# Recognition of a DUF7344 protein by a helical minibinder

The target was a DUF7344 domain-containing protein from Haladaptatus halobius, and its partner was a designed minibinder of 74 residues.

Target sequence: MTLCKHTTHDIPVDALMKVLTDPCRRTVLSYLRTKDTDIAILDELAGYVQNNVEAIRSHYQAQIVLVHQHLPALADHRLIEYDTRHQTIRYRESTVGEAFLKVTAQGE

Starting binder sequence: QSEEELEEEVRAVIMVYRNAKRLVERERAEGTLSEDEGEFFEYFKEQVKIALRGAYDNISDEELRRQIEEVLAE

Predicted structure:
Amino acid sequence: MTLCKHTTHDIPVDALMKVLTDPCRRTVLSYLRTKDTDIAILDELAGYVQNNVEAIRSHYQAQIVLVHQHLPALADHRLIEYDTRHQTIRYRESTVGEAFLKVTAQGE
Amino acid sequence: QSEEELEEEVRAVIMVYRNAKRLVERERAEGTLSEDEGEFFEYFKEQVKIALRGAYDNISDEELRRQIEEVLAE
């Protein structure tokens, strides 16, 4: 196994709170976390967000906010890996992130 | 799920909660806590309490039970 550095590092909880105050970002991570695979393409993620985030009214709007706002924010905090060239998104599992998402998923 | 796995999950949840609470308290004292952040923390706190109540009867470690009780009282 190659060195898997990103699976042994946790996000600071204060950064997690700030990033995940936004419900669209929580919806994105919940989707990625529960997929059978750990990778999604932008088009499928945009469709999910459109169907599950009340403020998002169209597939086009979903793509715009994901590409320009939410995916960069999640990637900056290492909650996902976002390959803008291939338009692919990979979930980054962490102990802190999992604890947070498990708890909040039961309430949403 | 084994009791050891449950205890590890509970410890992680408590750690995340305590750090989130510390952030919110700091931002409130500084005057930088947004209304959205405060509302989200209160929702998060309630979800933590629900999870800990559900786990409590299955935890035998006395120190961990005490920590759960502390969170539930908050």

The site lay across target helices, where nonpolar Val13, Met17, Leu20, Val96, Phe100 and Val103 were bordered by charged Asp14, Lys18 and Lys102. The binder approached it with helices 1 and 2.

All structures and effects on binding were computed with a model, not measured. Each variant was built from and compared with the reference, meaning the best design so far, initially the starting binder.

## 1. p.Glu9Leu, p.Val16Ala and p.Gln47Arg

In binder helix 1, Glu9 formed a salt bridge with target Lys102, and Val16 lay against target Val13 and Val96. Gln47, in helix 2, touched target Val103 and Gly107 and hydrogen-bonded to the latter's backbone.

With all three replaced, the modelled interaction became far weaker, and no reliable binding geometry emerged. Losing a charge pair and nonpolar bulk may have contributed, but the effects could not be separated.

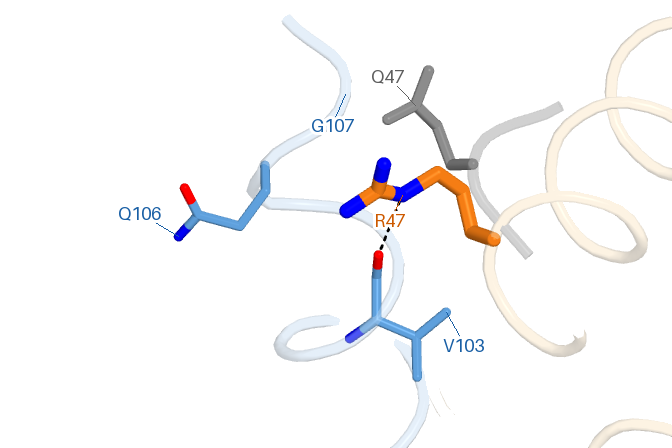
The p.Gln47Arg replacement near target Val103, Gln106 and Gly107, with the old side chain gray, the new one orange and target residues blue. Dashes in these pictures mark polar contacts in a single prediction; only those that persist from model to model count as bonds in the text.

## 2. p.Ala20Val

The methyl group of Ala20, in binder helix 1, rested on target Met17. The valine variant underperformed in silico.

Valine reached target Val13 as well as Met17, but binder Val16 lost target Val13, and binder Phe41 lost target Met17. The branched side chain probably held its neighbours away from a closely fitted surface.

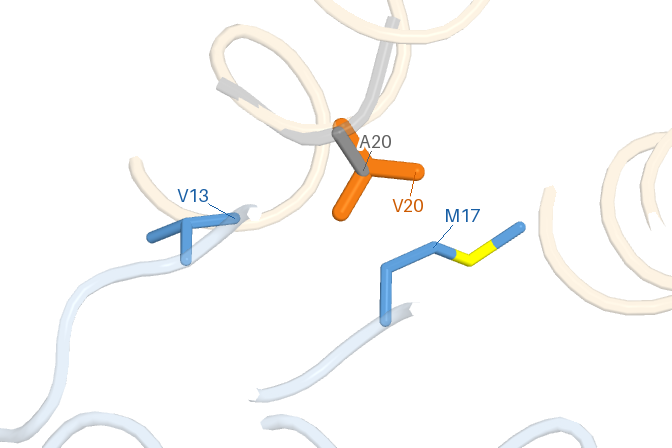
The p.Ala20Val replacement beside target Val13 and Met17.

## 3. p.Glu27Pro, p.Phe40Trp and p.Tyr43His

Binder Glu27, in helix 1, paired with target Lys18. In helix 2, Phe40 nestled among target Met17, Leu20, Thr21, Arg26 and Phe100. Binder Tyr43 touched target Thr104 and Gly107, hydrogen-bonding to their backbones and that of Glu108.

This variant was predicted to bind far worse and could not be placed with confidence. Proline may have disrupted the helix, or tryptophan crowded the site.

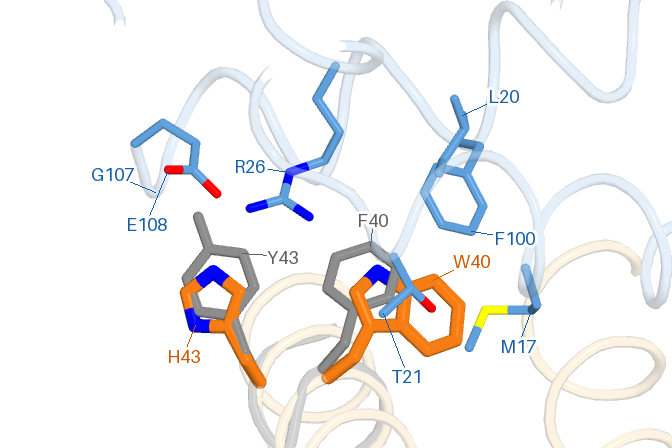
The p.Phe40Trp and p.Tyr43His replacements, laid onto the reference pose, with target Met17, Leu20, Thr21, Arg26, Phe100, Gly107 and Glu108.

## 4. p.Arg26Lys, p.Phe40Trp and p.Ile50Met

The binder's Arg26, in helix 1, formed a salt bridge with target Asp14. Its Phe40 occupied the patch just described, while Ile50, further along helix 2, grazed target Gln106.

The combination underperformed severely in silico, leaving the binding mode uncertain. Tryptophan at position 40 was shared with the previous variant, which cast suspicion on its larger ring without isolating it.

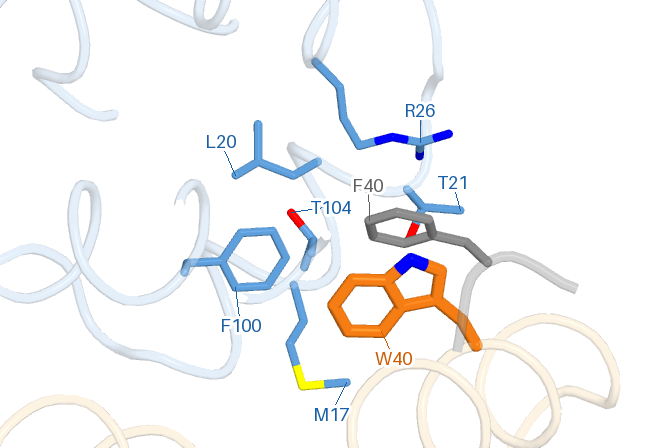
The p.Phe40Trp replacement among target Met17, Leu20, Thr21, Arg26, Phe100 and Thr104.

## 5. p.Tyr43Ser

Binder Tyr43 lay against the target's C-terminal end, hydrogen-bonding to the backbone of Thr104, Gly107 and Glu108. With serine there, the modelled interaction grew stronger, and this variant became the reference.

Serine made no persistent target contact, while binder Val13 gained one with target Ala99. Removing the ring may have let the helices settle better. Hydrogen bonds at an interface edge compete with water and can be worth little.

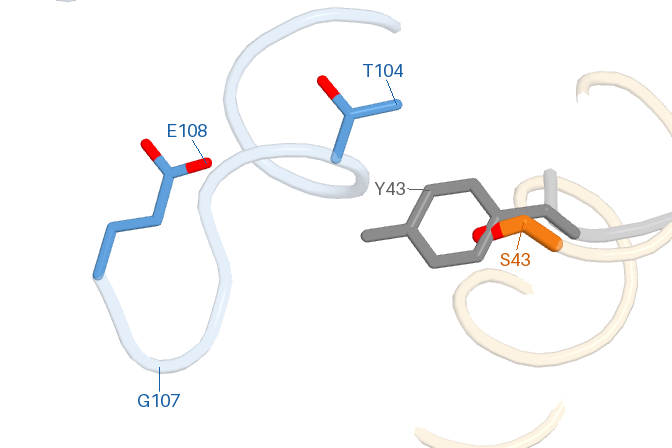
The p.Tyr43Ser replacement near target Thr104, Gly107 and Glu108.

## 6. p.Leu23Met

Leu23, in binder helix 1, leaned on target Asp14 and Met17. The methionine variant outperformed the reference in silico and succeeded it.

The partners were unchanged, so the contacts alone did not explain the gain. A flexible, unbranched chain may have followed the same surface more comfortably.

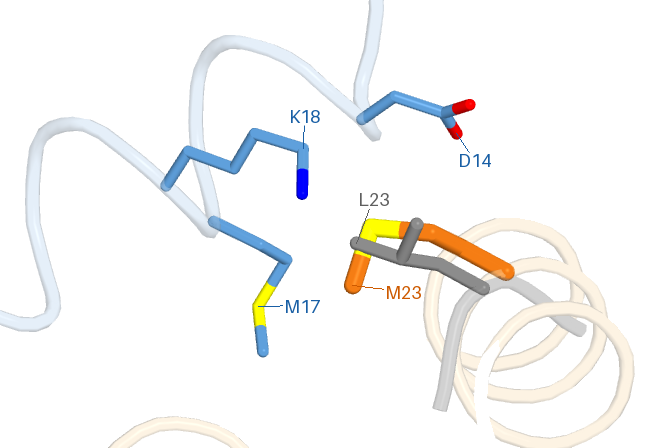
The p.Leu23Met replacement beside target Asp14, Met17 and Lys18.

## 7. p.Ala20Gln

Binder Ala20, still against target Met17, was exchanged for glutamine. Predicted binding was far worse, and no dependable complex was obtained. As with valine, limited room was a likely cause, perhaps compounded by placing an amide against a nonpolar surface.

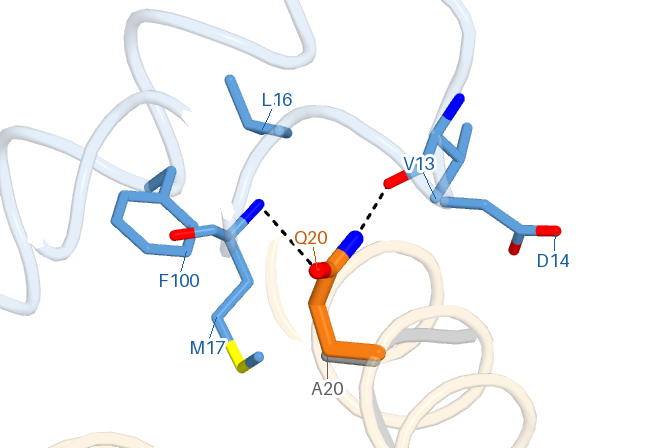
The p.Ala20Gln replacement with target Val13, Asp14, Leu16, Met17 and Phe100.

## 8. p.Val13Phe, p.Ala20Tyr and p.Met23Asn

Along binder helix 1, Val13 touched target Ala99 and Val103, Ala20 touched target Met17, and Met23 touched target Asp14 and Met17.

Replacing them greatly weakened the modelled interaction and left the binder's position unresolved. Tyrosine plausibly overfilled position 20, although either accompanying replacement could also have been costly.

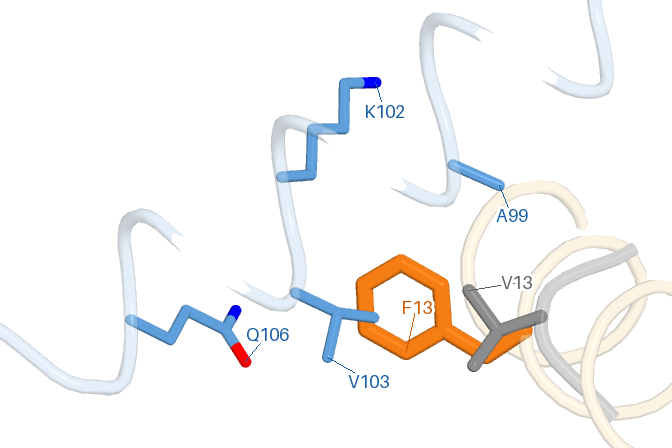
The p.Val13Phe replacement near target Ala99, Lys102, Val103 and Gln106.

## 9. p.Glu74Asp

Glu74, the binder's last residue, lay outside the helices and had no lasting target contact. Shortening it left predicted binding essentially unchanged, and the reference was retained. Aspartate kept the charge and likewise stayed out of the interface.

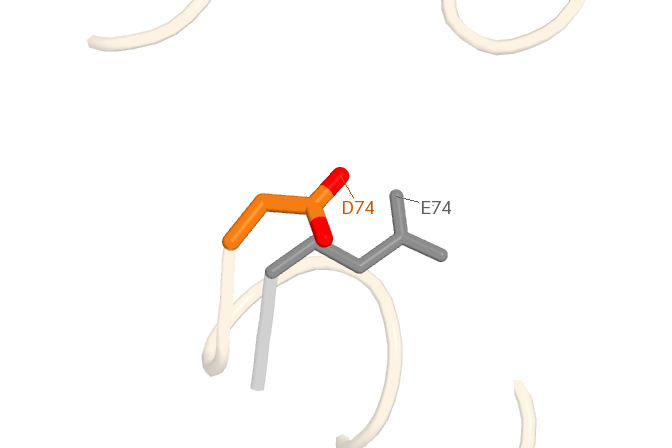
The p.Glu74Asp replacement, with no target residue close enough to draw.

## 10. p.Val16Leu

Binder Val16 sat against target Val13 and Val96. The leucine variant was predicted to bind worse.

Leucine kept target Val13 but traded Val96 for Ala99 and Phe100, while binder Val13 lost target Ala99. The longer side chain may have displaced existing packing along helix 1.

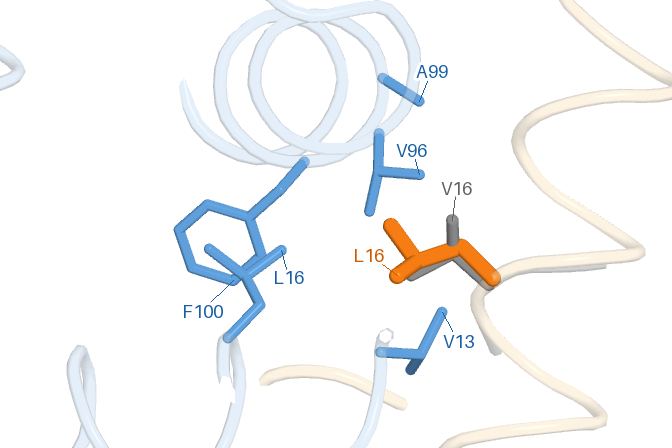
The p.Val16Leu replacement among target Val13, Leu16, Val96, Ala99 and Phe100.

## 11. p.Phe44Ile

Phe44, in binder helix 2, pressed against target Phe100 and Val103. Isoleucine strengthened the modelled interaction and joined Ser43 and Met23 in the reference.

The new side chain touched target Met17 and Phe100. Binder Met15 gained target Val96, and binder Phe40 gained target Thr104. Binder Val16 left target Val13 and Val96 for Ala99, which binder Val13 no longer reached. A smaller but still hydrophobic residue apparently allowed broad repacking.

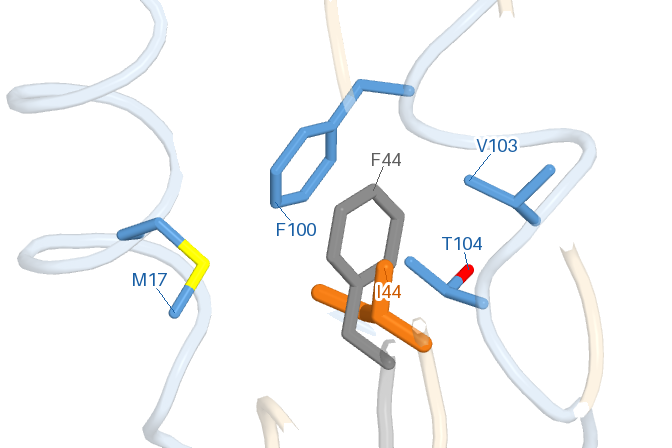
The p.Phe44Ile replacement with target Met17, Phe100, Val103 and Thr104.

## 12. p.Asn19Val

Asn19, in binder helix 1, contacted target Val13. The valine variant underperformed by a wide margin in silico and yielded no trustworthy pose.

The original contact did not explain this, since valine would seem to suit a nonpolar partner. Its branching near the backbone, or the loss of polarity near target Asp14, may have mattered.

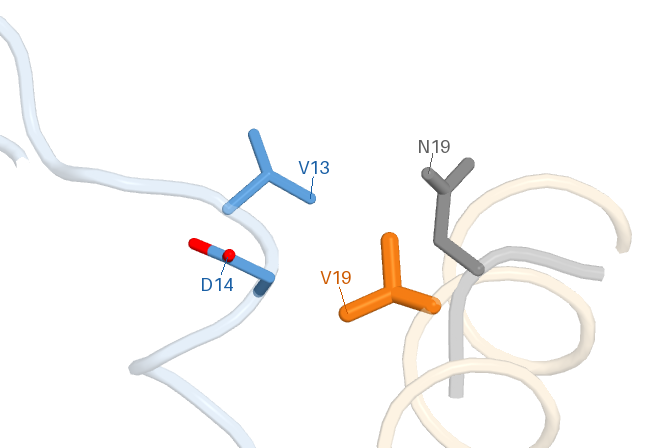
The p.Asn19Val replacement beside target Val13 and Asp14.

## 13. p.Ile44Phe, p.Lys45Met and p.Ala51Val

In binder helix 2, Ile44 touched target Met17 and Phe100, whereas Lys45 and Ala51 had no consistent target partners. The triple variant was predicted to bind better and became the reference.

Restored Phe44 met target Phe100, Val103 and Thr104, Val51 reached target Lys102 and Gln106, and Met45 remained unengaged. Binder Val16, Met23 and Phe41 gained target Val96, Lys18 and Met17, respectively. Meanwhile, Val16 lost target Phe100, and Phe40 lost target Met17 and Leu20.

Valine may have helped by extending the interface, but no replacement was isolated. In particular, the result did not establish phenylalanine as preferable to isoleucine.

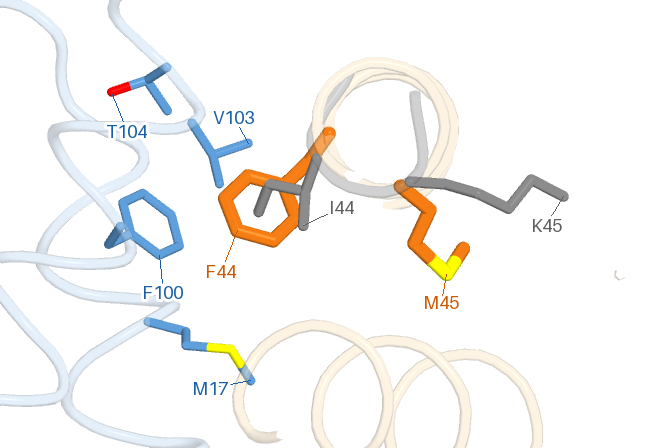
The p.Ile44Phe and p.Lys45Met replacements with target Met17, Phe100, Val103 and Thr104.

## 14. p.Ala12Arg, p.Ala20Val and p.Phe40Ile

Binder Ala12, in helix 1, only brushed target Thr95 and Ala99. Binder Ala20 rested on target Met17, and Phe40 on target Thr21, Arg26 and Phe100.

A much weaker modelled interaction resulted, without a well-defined complex. Valine at position 20 had been unfavourable in an earlier background, and the long arginine or the missing aromatic ring may have added to the cost.

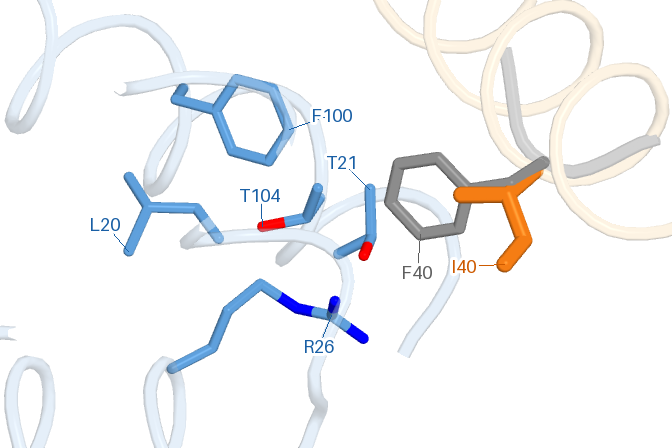
The p.Phe40Ile replacement, laid onto the reference pose, with target Leu20, Thr21, Arg26, Phe100 and Thr104.

## 15. p.Phe44Ala

The ring of binder Phe44 covered target Phe100, Val103 and Thr104. Cut back to alanine, the variant underperformed in silico.

Alanine scarcely reached target Val103 and Thr104. Binder Val16, Phe40 and Gln47 found new contacts, but binder Val13 lost target Val103, and Met15 and Val16 lost target Val96. Given the isoleucine result, this position seemed to need hydrophobic bulk, though not necessarily a ring.

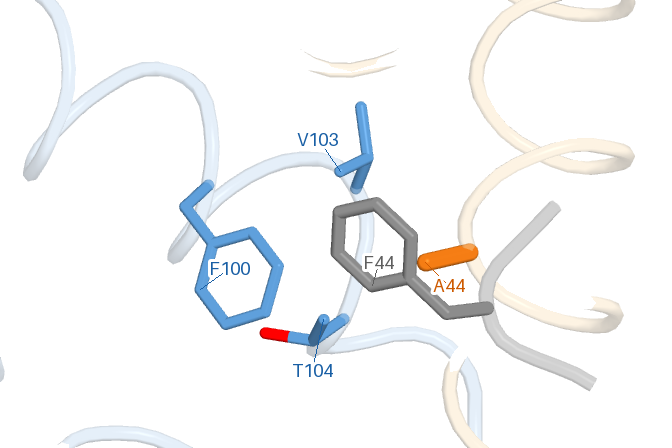
The p.Phe44Ala replacement near target Phe100, Val103 and Thr104.

## 16. p.Val16Trp

In this reference, binder Val16 touched target Val96. With tryptophan in its place, the binder was predicted to bind worse.

The indole spread across target Val13, Leu16, Met17, Val96, Ala99 and Phe100, and the residue hydrogen-bonded to the Val96 backbone. Binder Ala12 and Asn19 also gained contacts, but Ala20 lost target Met17, and Phe41 lost target Phe100. As with leucine, added bulk probably came at the expense of neighbouring fit.

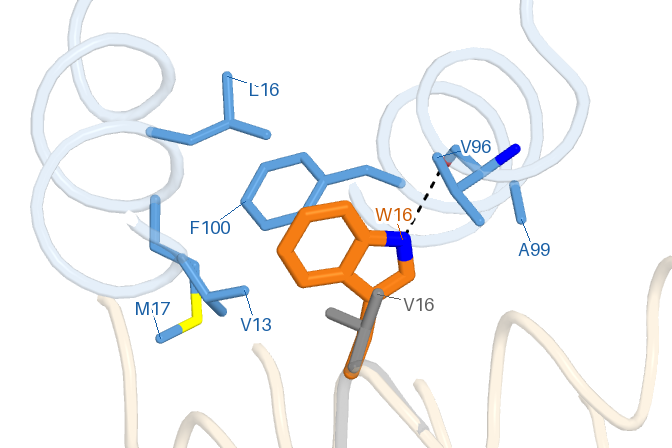
The p.Val16Trp replacement among target Val13, Leu16, Met17, Val96, Ala99 and Phe100.

## The final design and the target's preferences

Variant 13 was the best overall and was predicted to bind far better than the starting binder. It carried p.Leu23Met, p.Tyr43Ser, p.Lys45Met and p.Ala51Val, and its interface was modelled with confidence.

Final binder sequence: QSEEELEEEVRAVIMVYRNAKRMVERERAEGTLSEDEGEFFESFMEQVKIVLRGAYDNISDEELRRQIEEVLAE

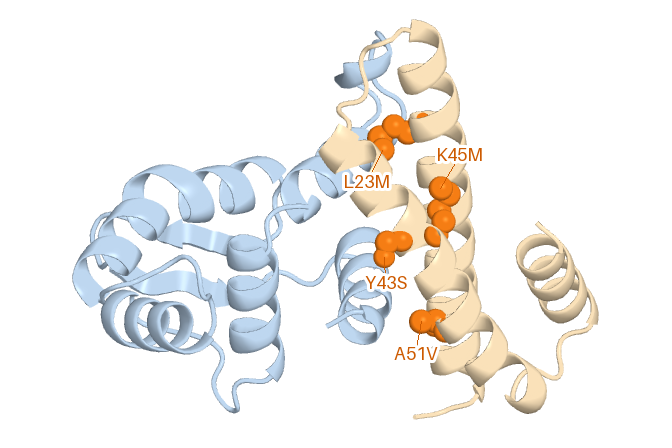
The final complex, with the target pale blue, the binder pale orange and side chains that differ from the start as orange spheres.

The predictions favoured a closely fitted nonpolar face with complementary charges at its rim. On binder helix 1, that meant alanine at 20 and methionine at 23 against target Met17, compact valine at 16 against target Val96, and asparagine rather than valine at 19. Binder Val13 and Met15 added nonpolar contact. Binder Glu9, Arg26, Glu27 and Glu37 kept salt bridges to the target's Lys102, Asp14 and Lys18, although none was tested alone.

On helix 2, the predictions favoured a substantial hydrophobic residue at 44 against target Phe100, and serine over tyrosine at 43. Binder Phe40 and Phe41 lay against target Thr21 and Phe100, while Gln47, Val48, Ile50 and Val51 lined the target's last helix; their individual contributions remained unresolved.

The replacements to avoid, on this computed evidence, were those that enlarged positions 16 or 20, put valine at 19 or stripped the bulk from 44. Replacing Phe40 also warranted caution, though it was tried only in combinations. Additional contacts did not improve predicted binding by themselves; the fit of the whole face appeared to matter more.